# Minibinder substitutions against a Thermotogota winged helix-turn-helix regulator

The site on this winged helix-turn-helix transcriptional regulator from Thermotogota posed a mixed chemical problem. Leucines, isoleucines and a phenylalanine lay among serines, lysines and acidic residues, so a binder had to cover nonpolar surface while accommodating the polar groups beside it.

Target sequence: MKYEKGVAKMSGLEGNCEVHNPHDELCDRIAEKLPEESQIARAAELFKVFGDPTRLKILTLLSISECCVCDIAKLIDLSQSAVSHQLRILRQTRLVKYRKQGKEAFYSLDDEHVSEILSLGFEHAGEEQGGGR

Starting minibinder, 84 residues: DKVVKFINKFYEELMKEMKELEKHEGLSEKDRRILRFMRILARIVRKMLMKAAKRADPEHIKRMARNIYEAVKERIDKIEKKVQ

Modelled complex:
């Protein structure tokens, strides 16, 4: 039980897994830092929503400017009903929000976190394409 | 044709301004990343506008382009004030 070698540490009963104690403490620290299963599931669902090309185009456009459904449809070349369907999905996952002005609804990104996720994603992809040139 | 020239003129002006601001020594890494992101977005949206101009009313597309230009310019101006 006593230390004396001073180097790696735990003097050892070689042939035994005496390193288990350090590994057990490390595993305990990792387990305490892991998010709960429900948090993992929600994050996975969120990333699946980002992974759709049409929804990514919509999010890209809304990163620059708020837009009504009619304008989004024209820019992405989809019907208004198809765009409305995608916007409903994005709203249900809290990636976009809207405000009413008169009879129109103007969509925008839900908060700064959505913009930051997009920014980092495009930055990473740009590194593969030559570091943002 | 006039809409295409309008879209490209705004795009070139915005890209030039963002590239110059990105070179500023006082710019934070976060703001530099934002400018790079905005340049990527501007490129993507320009392509969307150009395609929409073939299919839709040119005056409507011109208004959308102007609104987008103003939104980008506002963000550039906010960043530019930080490095004064």
């Amino acid at each position: 039980m006593k230390y004396e070698k001073g180097v790696a540490k735990m003097s050892g009963l070689e042939g035994n897994c005496e390193v288990h104690n350090p590994h057990d403490e490390l595993c305990d620290r990792i387990a305490e830092k892991l998010p709960e299963e429900s948090q993992i599931a929600r994050a996975a669902e969120l990333f699946k929503v980002f992974g759709d090309p049409t929804r990514l185009k919509i999010l890209t456009l809304l990163s620059i400017s708020e837009c009504c459904v009619c304008d989004i449809a024209k820019l992405i070349d989809l019907s208004q009903s198809a765009v409305s369907h995608q916007l409903r999905i994005l709203r249900q996952t809290r990636l976009v929000k809207y405000r009413k002005q008169g009879k129109e609804a103007f969509y925008s990104l839900d908060d700064e976190h959505v913009s930051e996720i997009l920014s980092l994603g495009f930055e990473h992809a740009g590194e593969e394409q030559g570091g943002g040139r | 044709d006039k809409v295409v020239k309008f879209i490209n003129k705004f795009y070139e002006e915005l890209m030039k301004e963002m590239k110059e601001l990105e070179k500023h020594e006082g710019l934070s890494e976060k703001d530099r990343r934002i400018l790079r992101f905005m340049r990527i977005l501007a490129r993507i949206v320009r392509k969307m506008l150009m395609k929409a101009a073939k299919r839709a009313d040119p005056e409507h597309i011109k208004r959308m382009a102007r609104n987008i230009y103003e939104a980008v310019k506002e963000r550039i101006d906010k960043i530019e004030k930080k490095v004064q």

Every structure here was computed, and each verdict on binding came from those models rather than from measurement. Each step made substitutions in the parent, the best design up to that point.

## Helices 2 and 3 against the target's nonpolar surface

Step 1 combined L41N in binder helix 2 with I68F in helix 3, and the predicted strength of binding grew. Like the leucine, N41 lay against target T60 and I64, but its amide also hydrogen-bonded to target S63. Binder I68 had only grazed the surface, whereas the larger F68 rested on target I64. This step alone could not divide the credit. The variant became the parent.

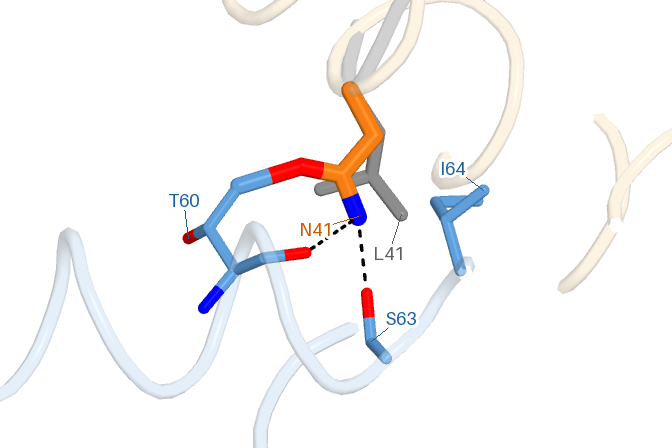
L41N beside target T60, S63 and I64, with the old side chain in gray, the new one in orange and target residues in blue. The close-ups each come from a single predicted structure, whose polar contacts are dashed; the text follows the consensus of the predictions, so the two can differ.

In step 2, the variant with M48N in helix 2 and N67Y in helix 3 showed far poorer predicted binding. M48 had reached target K57, L61, L75 and I76, while N48 kept only L75, hydrogen-bonding to its backbone. Binder N67 had brushed target S65, and Y67 found no lasting partner. A short polar group probably suited the greasy patch at position 48 badly, although the tyrosine may have contributed. The parent was retained.

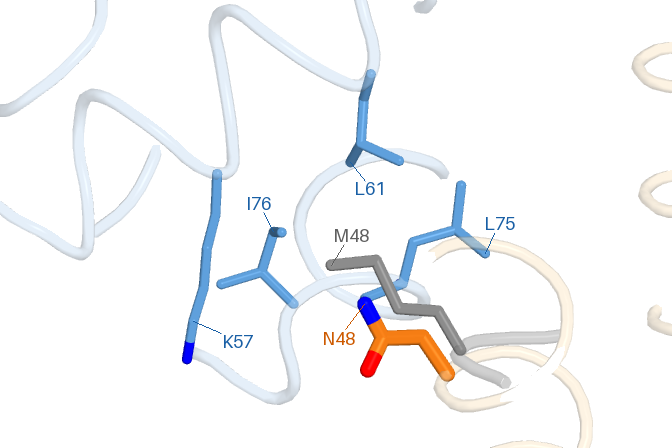
M48N with target K57, L61, L75 and I76.

Following M48L and N67E in step 3, the binder was expected to bind about as tightly as the parent. L48 touched only target L61, and E67 sat near the like charge of target D71, yet the pair carried no evident cost. Beside step 2, this suggested that nonpolar character at position 48 mattered more than methionine's reach. Neither substitution was kept.

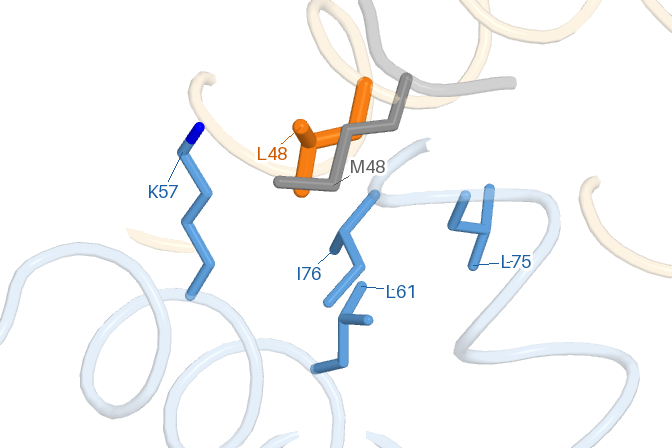
M48L with target K57, L61, L75 and I76.

## The charged rim and the surfaces around target S65 and F122

With R55M at the end of helix 2 and A56S in the following loop, the step 4 binder was predicted to grip the target worse. R55 had formed a salt bridge with target D77 and a hydrogen bond to the backbone of target K74. Methionine's side chain could supply neither, and S56 only skimmed the K74 that alanine had leaned on. The lost polar bonds were the likelier cause, and both changes were dropped.

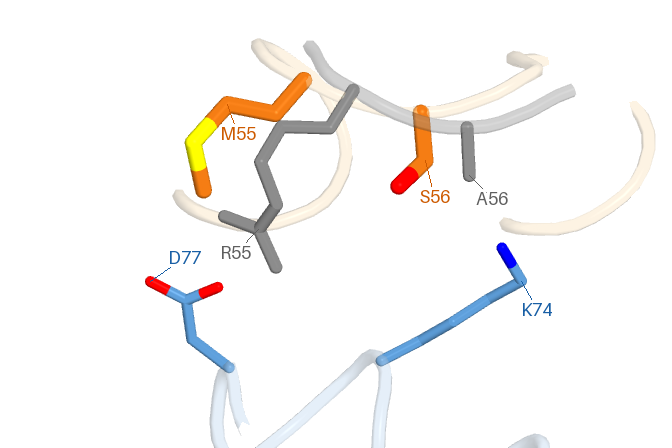
R55M and A56S with target K74 and D77.

For the A71M variant of step 5, computed binding strength shrank. The small helix 3 alanine had sat against target S65, whereas methionine made only glancing contact with target I64 and S65. The long side chain apparently fitted poorly at this close approach, so alanine stayed.

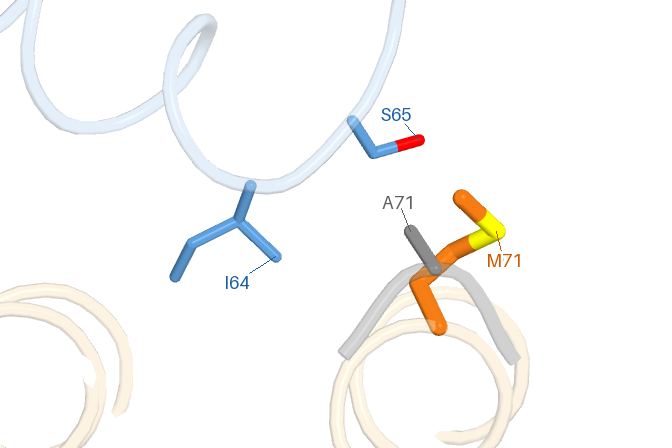
A71M with target I64 and S65.

In step 6, the variant with F37V in helix 2 and M64K in helix 3 showed poorer modelled binding. The F37 ring had spanned target S63, L118, S119 and F122, while valine reached only S119. Binder K64 gained a salt bridge to target D71 but gave up methionine's contact with target L75. Both substitutions sacrificed nonpolar contact, which the new charge pair seemingly could not repay, and neither was carried forward.

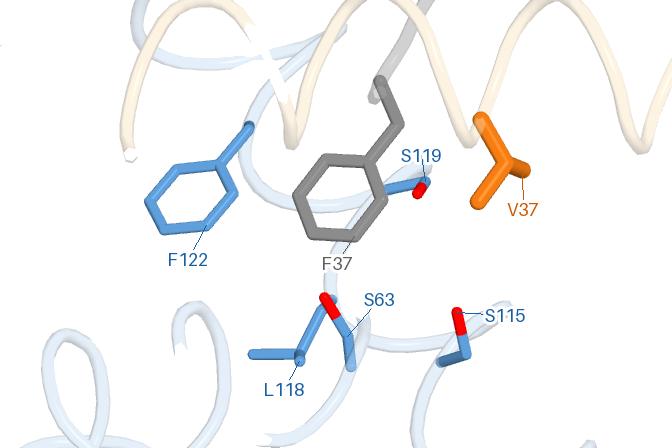
F37V with target S63, S115, L118, S119 and F122.

Following N41L in step 7, the binder was predicted to hold the target about as tightly as the parent. The restored leucine lay against target T60, S63 and I64, without the hydrogen bond to S63. Because this undid half of step 1 at no clear cost, I68F was the probable source of that earlier gain. The parent kept N41.

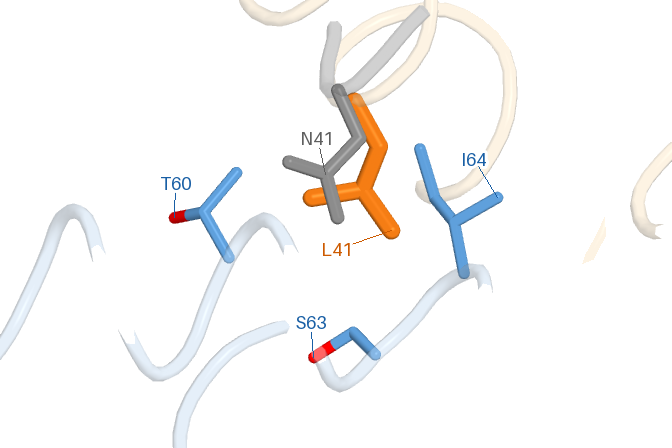
N41L with target T60, S63 and I64.

With F37Y and A52E, both in helix 2, the step 8 binder was expected to grip far worse and was discarded. The complex could not be modelled reliably, so no new contacts explained the result. In the parent, F37 had lain against target L118 and F122, among others, and A52 had grazed target K74. Burying a hydroxyl or crowding in a carboxylate could each have been costly.

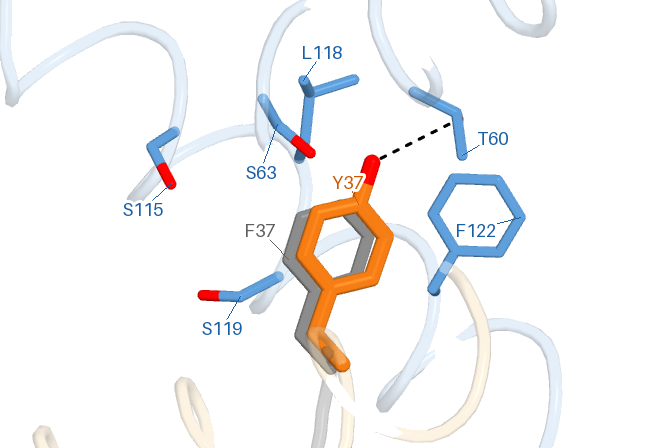
F37Y with target T60, S63, S115, L118, S119 and F122.

Step 9 paired I40V in helix 2 with A71I in helix 3, and predicted binding strength fell. V40 still met target F122, I71 still met target S65, and binder N67 and R75 even gained hydrogen bonds, so the contacts did not explain the decline. It was consistent with step 5 in favoring a small residue at position 71, but I40V could also have been responsible. The parent stood.

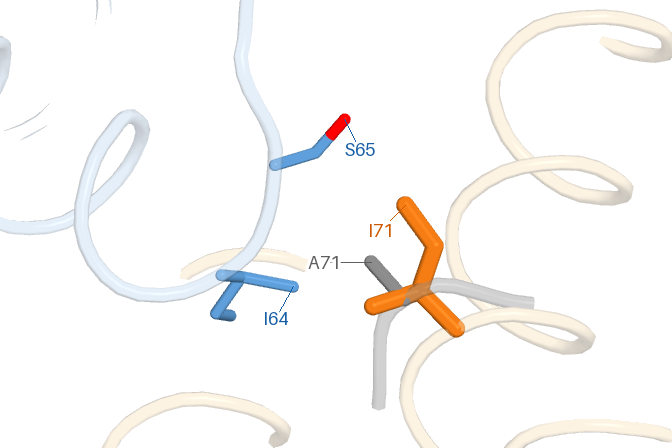
A71I with target I64 and S65.

In step 10, the helix 2 variant with V45I and A52G showed poorer computed binding and was set aside. I45 kept valine's contact with target L61 and added target I64, while G52 lost alanine's faint touch on target K74. Elsewhere, binder K30 lost its salt bridge to target E112, and binder H60 gained a hydrogen bond to target K74. These mixed changes gave no clear cause, though glycine may have loosened the helix.

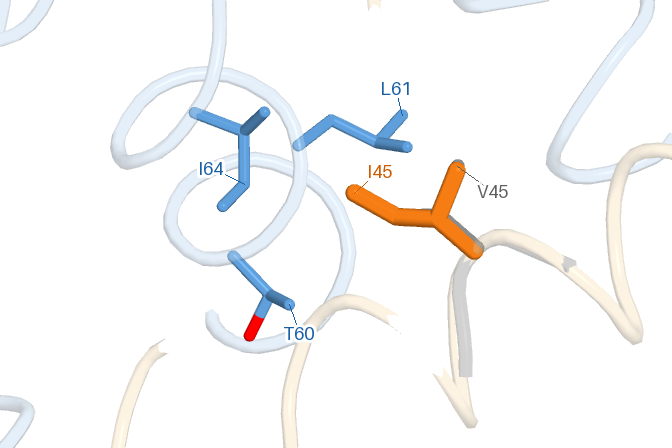
V45I with target T60, L61 and I64.

## The target surface from D71 to D77

Following H60R and M64H in helix 3, the step 11 binder was predicted to bind far less tightly. H60 had hydrogen-bonded to target D71 and leaned on target K74, and M64 had covered target D71 and L75. The variant had no trustworthy placement on the target, leaving the reason uncertain. Arginine might have been repelled by K74, or histidine might have been too polar beside L75. Neither was adopted.

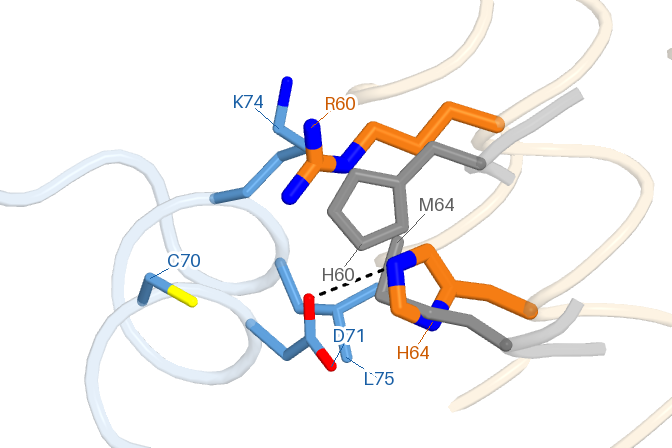
H60R and M64H with target C70, D71, K74 and L75.

With R55Q alone, the step 12 binder gripped worse in the prediction. Glutamine made no stable target contact, losing both the salt bridge to target D77 and the bond to the K74 backbone. Binder K51 paired with D77 instead, apparently without making up the loss. Together with step 4, this pointed to arginine's reach and charge as useful here, and R55 remained.

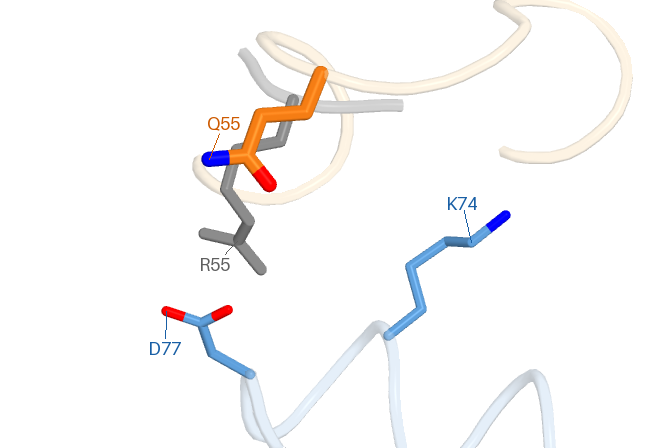
R55Q with target K74 and D77.

Step 13 introduced I44W in helix 2 and H60W in helix 3, and modelled binding strength grew. In the parent, I44 had no persistent contact, whereas W44 reached target T60 and F122. W60 preserved the hydrogen bond to target D71 while spreading over D71, K74 and L75. An indole offers both an NH donor and a broad nonpolar face, which plausibly suited that mixed surface. Either tryptophan could have driven the gain, and both entered the parent.

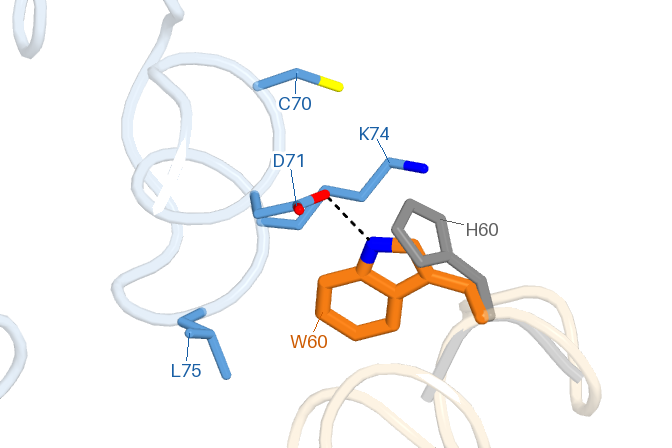
H60W with target C70, D71, K74 and L75.

## Helix 3 along the target's S65 loop and neighboring helices

In step 14, the N67Q variant showed better predicted binding and became the parent. The asparagine had scarcely reached target S65, but glutamine hydrogen-bonded to both S65 and the backbone of target E66. One extra methylene probably brought the same amide within bonding range of the loop.

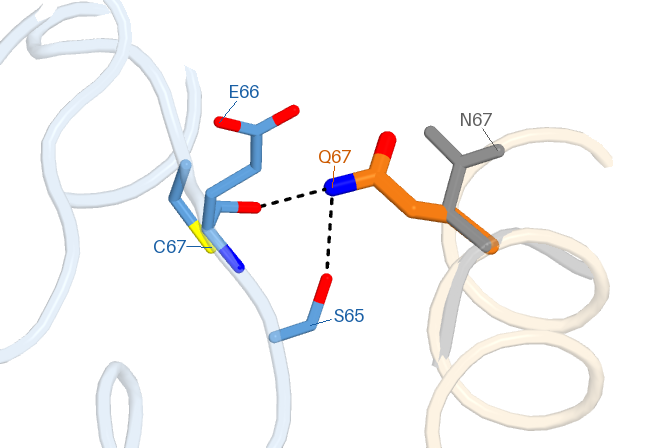
N67Q with target S65, E66 and C67.

Following D57S in the binder loop and R75Y in helix 3, the step 15 binder was expected to bind more tightly. Position 57 had no steady contact before or after, and Y75 lacked even arginine's light touch on target S63, so the local contacts offered no explanation. The effect may have been indirect, since binder R33 gained a hydrogen bond to target S119 and contact with target E123, and binder F37 reached target T60. Both substitutions were carried forward.

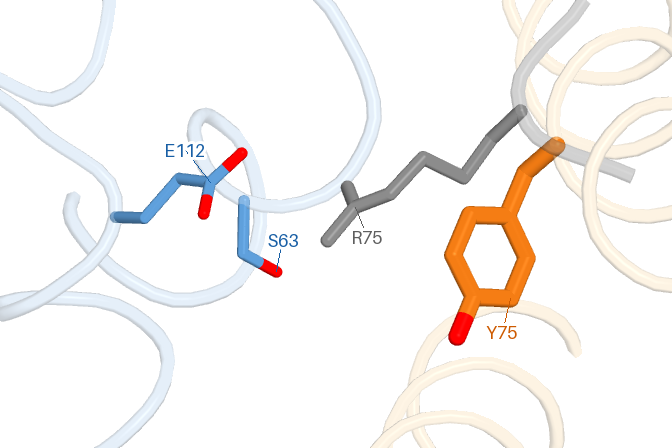
R75Y with target S63 and E112.

With M48I in helix 2 and W60Y in helix 3, the step 16 binder was computed to grip worse. Y60 retained the hydrogen bond to target D71 and contact with target K74, but no longer covered target L75. I48 met L75 more fully than the parent's methionine had, while binder L49 lost it. The smaller ring was a plausible cause, though it was not tested alone, and the parent was kept.

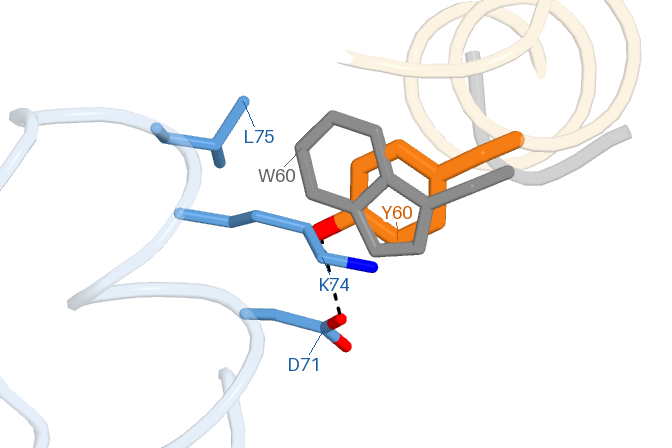
W60Y with target D71, K74 and L75.

## The whole interface

The best design came from step 15 and carried L41N, I44W, D57S, H60W, N67Q, I68F and R75Y. Its predicted binding was far better than that of the starting design, and its interface was modelled with confidence.

Final sequence: DKVVKFINKFYEELMKEMKELEKHEGLSEKDRRILRFMRINARWVRKMLMKAAKRASPEWIKRMARQFYEAVKEYIDKIEKKVQ

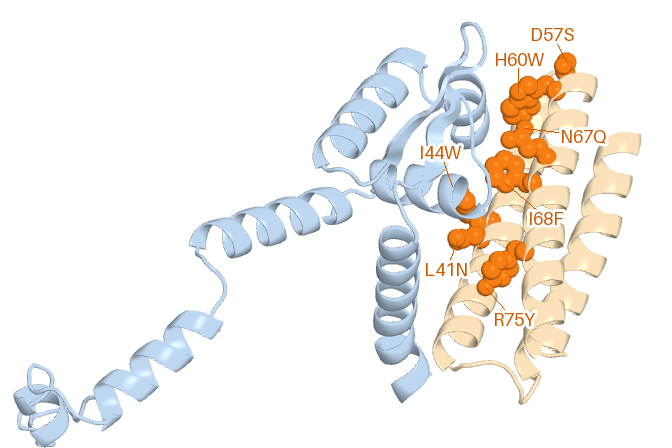
The final complex, with the target in pale blue, the binder in pale orange and side chains that differ from the start as orange spheres.

The predictions favored aromatic side chains over the target's nonpolar surface. In the final model, binder F37 lay against target L118 and F122, W44 had settled against target K57 and L61, and F68 covered target L61, I64 and L75. Binder W60 combined broad coverage with a hydrogen bond to target D71. Most support for these residues came from paired substitutions.

Single substitutions favored a long cation at binder position 55 for target D77, glutamine at 67 for the target's S65 loop, and a small alanine at 71. Position 41 accepted asparagine or leucine, and position 48 appeared to accept methionine or leucine. The predictions argued against neutralizing R55 or enlarging A71. Less certainly, they disfavored valine or tyrosine at 37, polar residues at 48 or 64, glycine or glutamate at 52, and arginine or tyrosine at 60.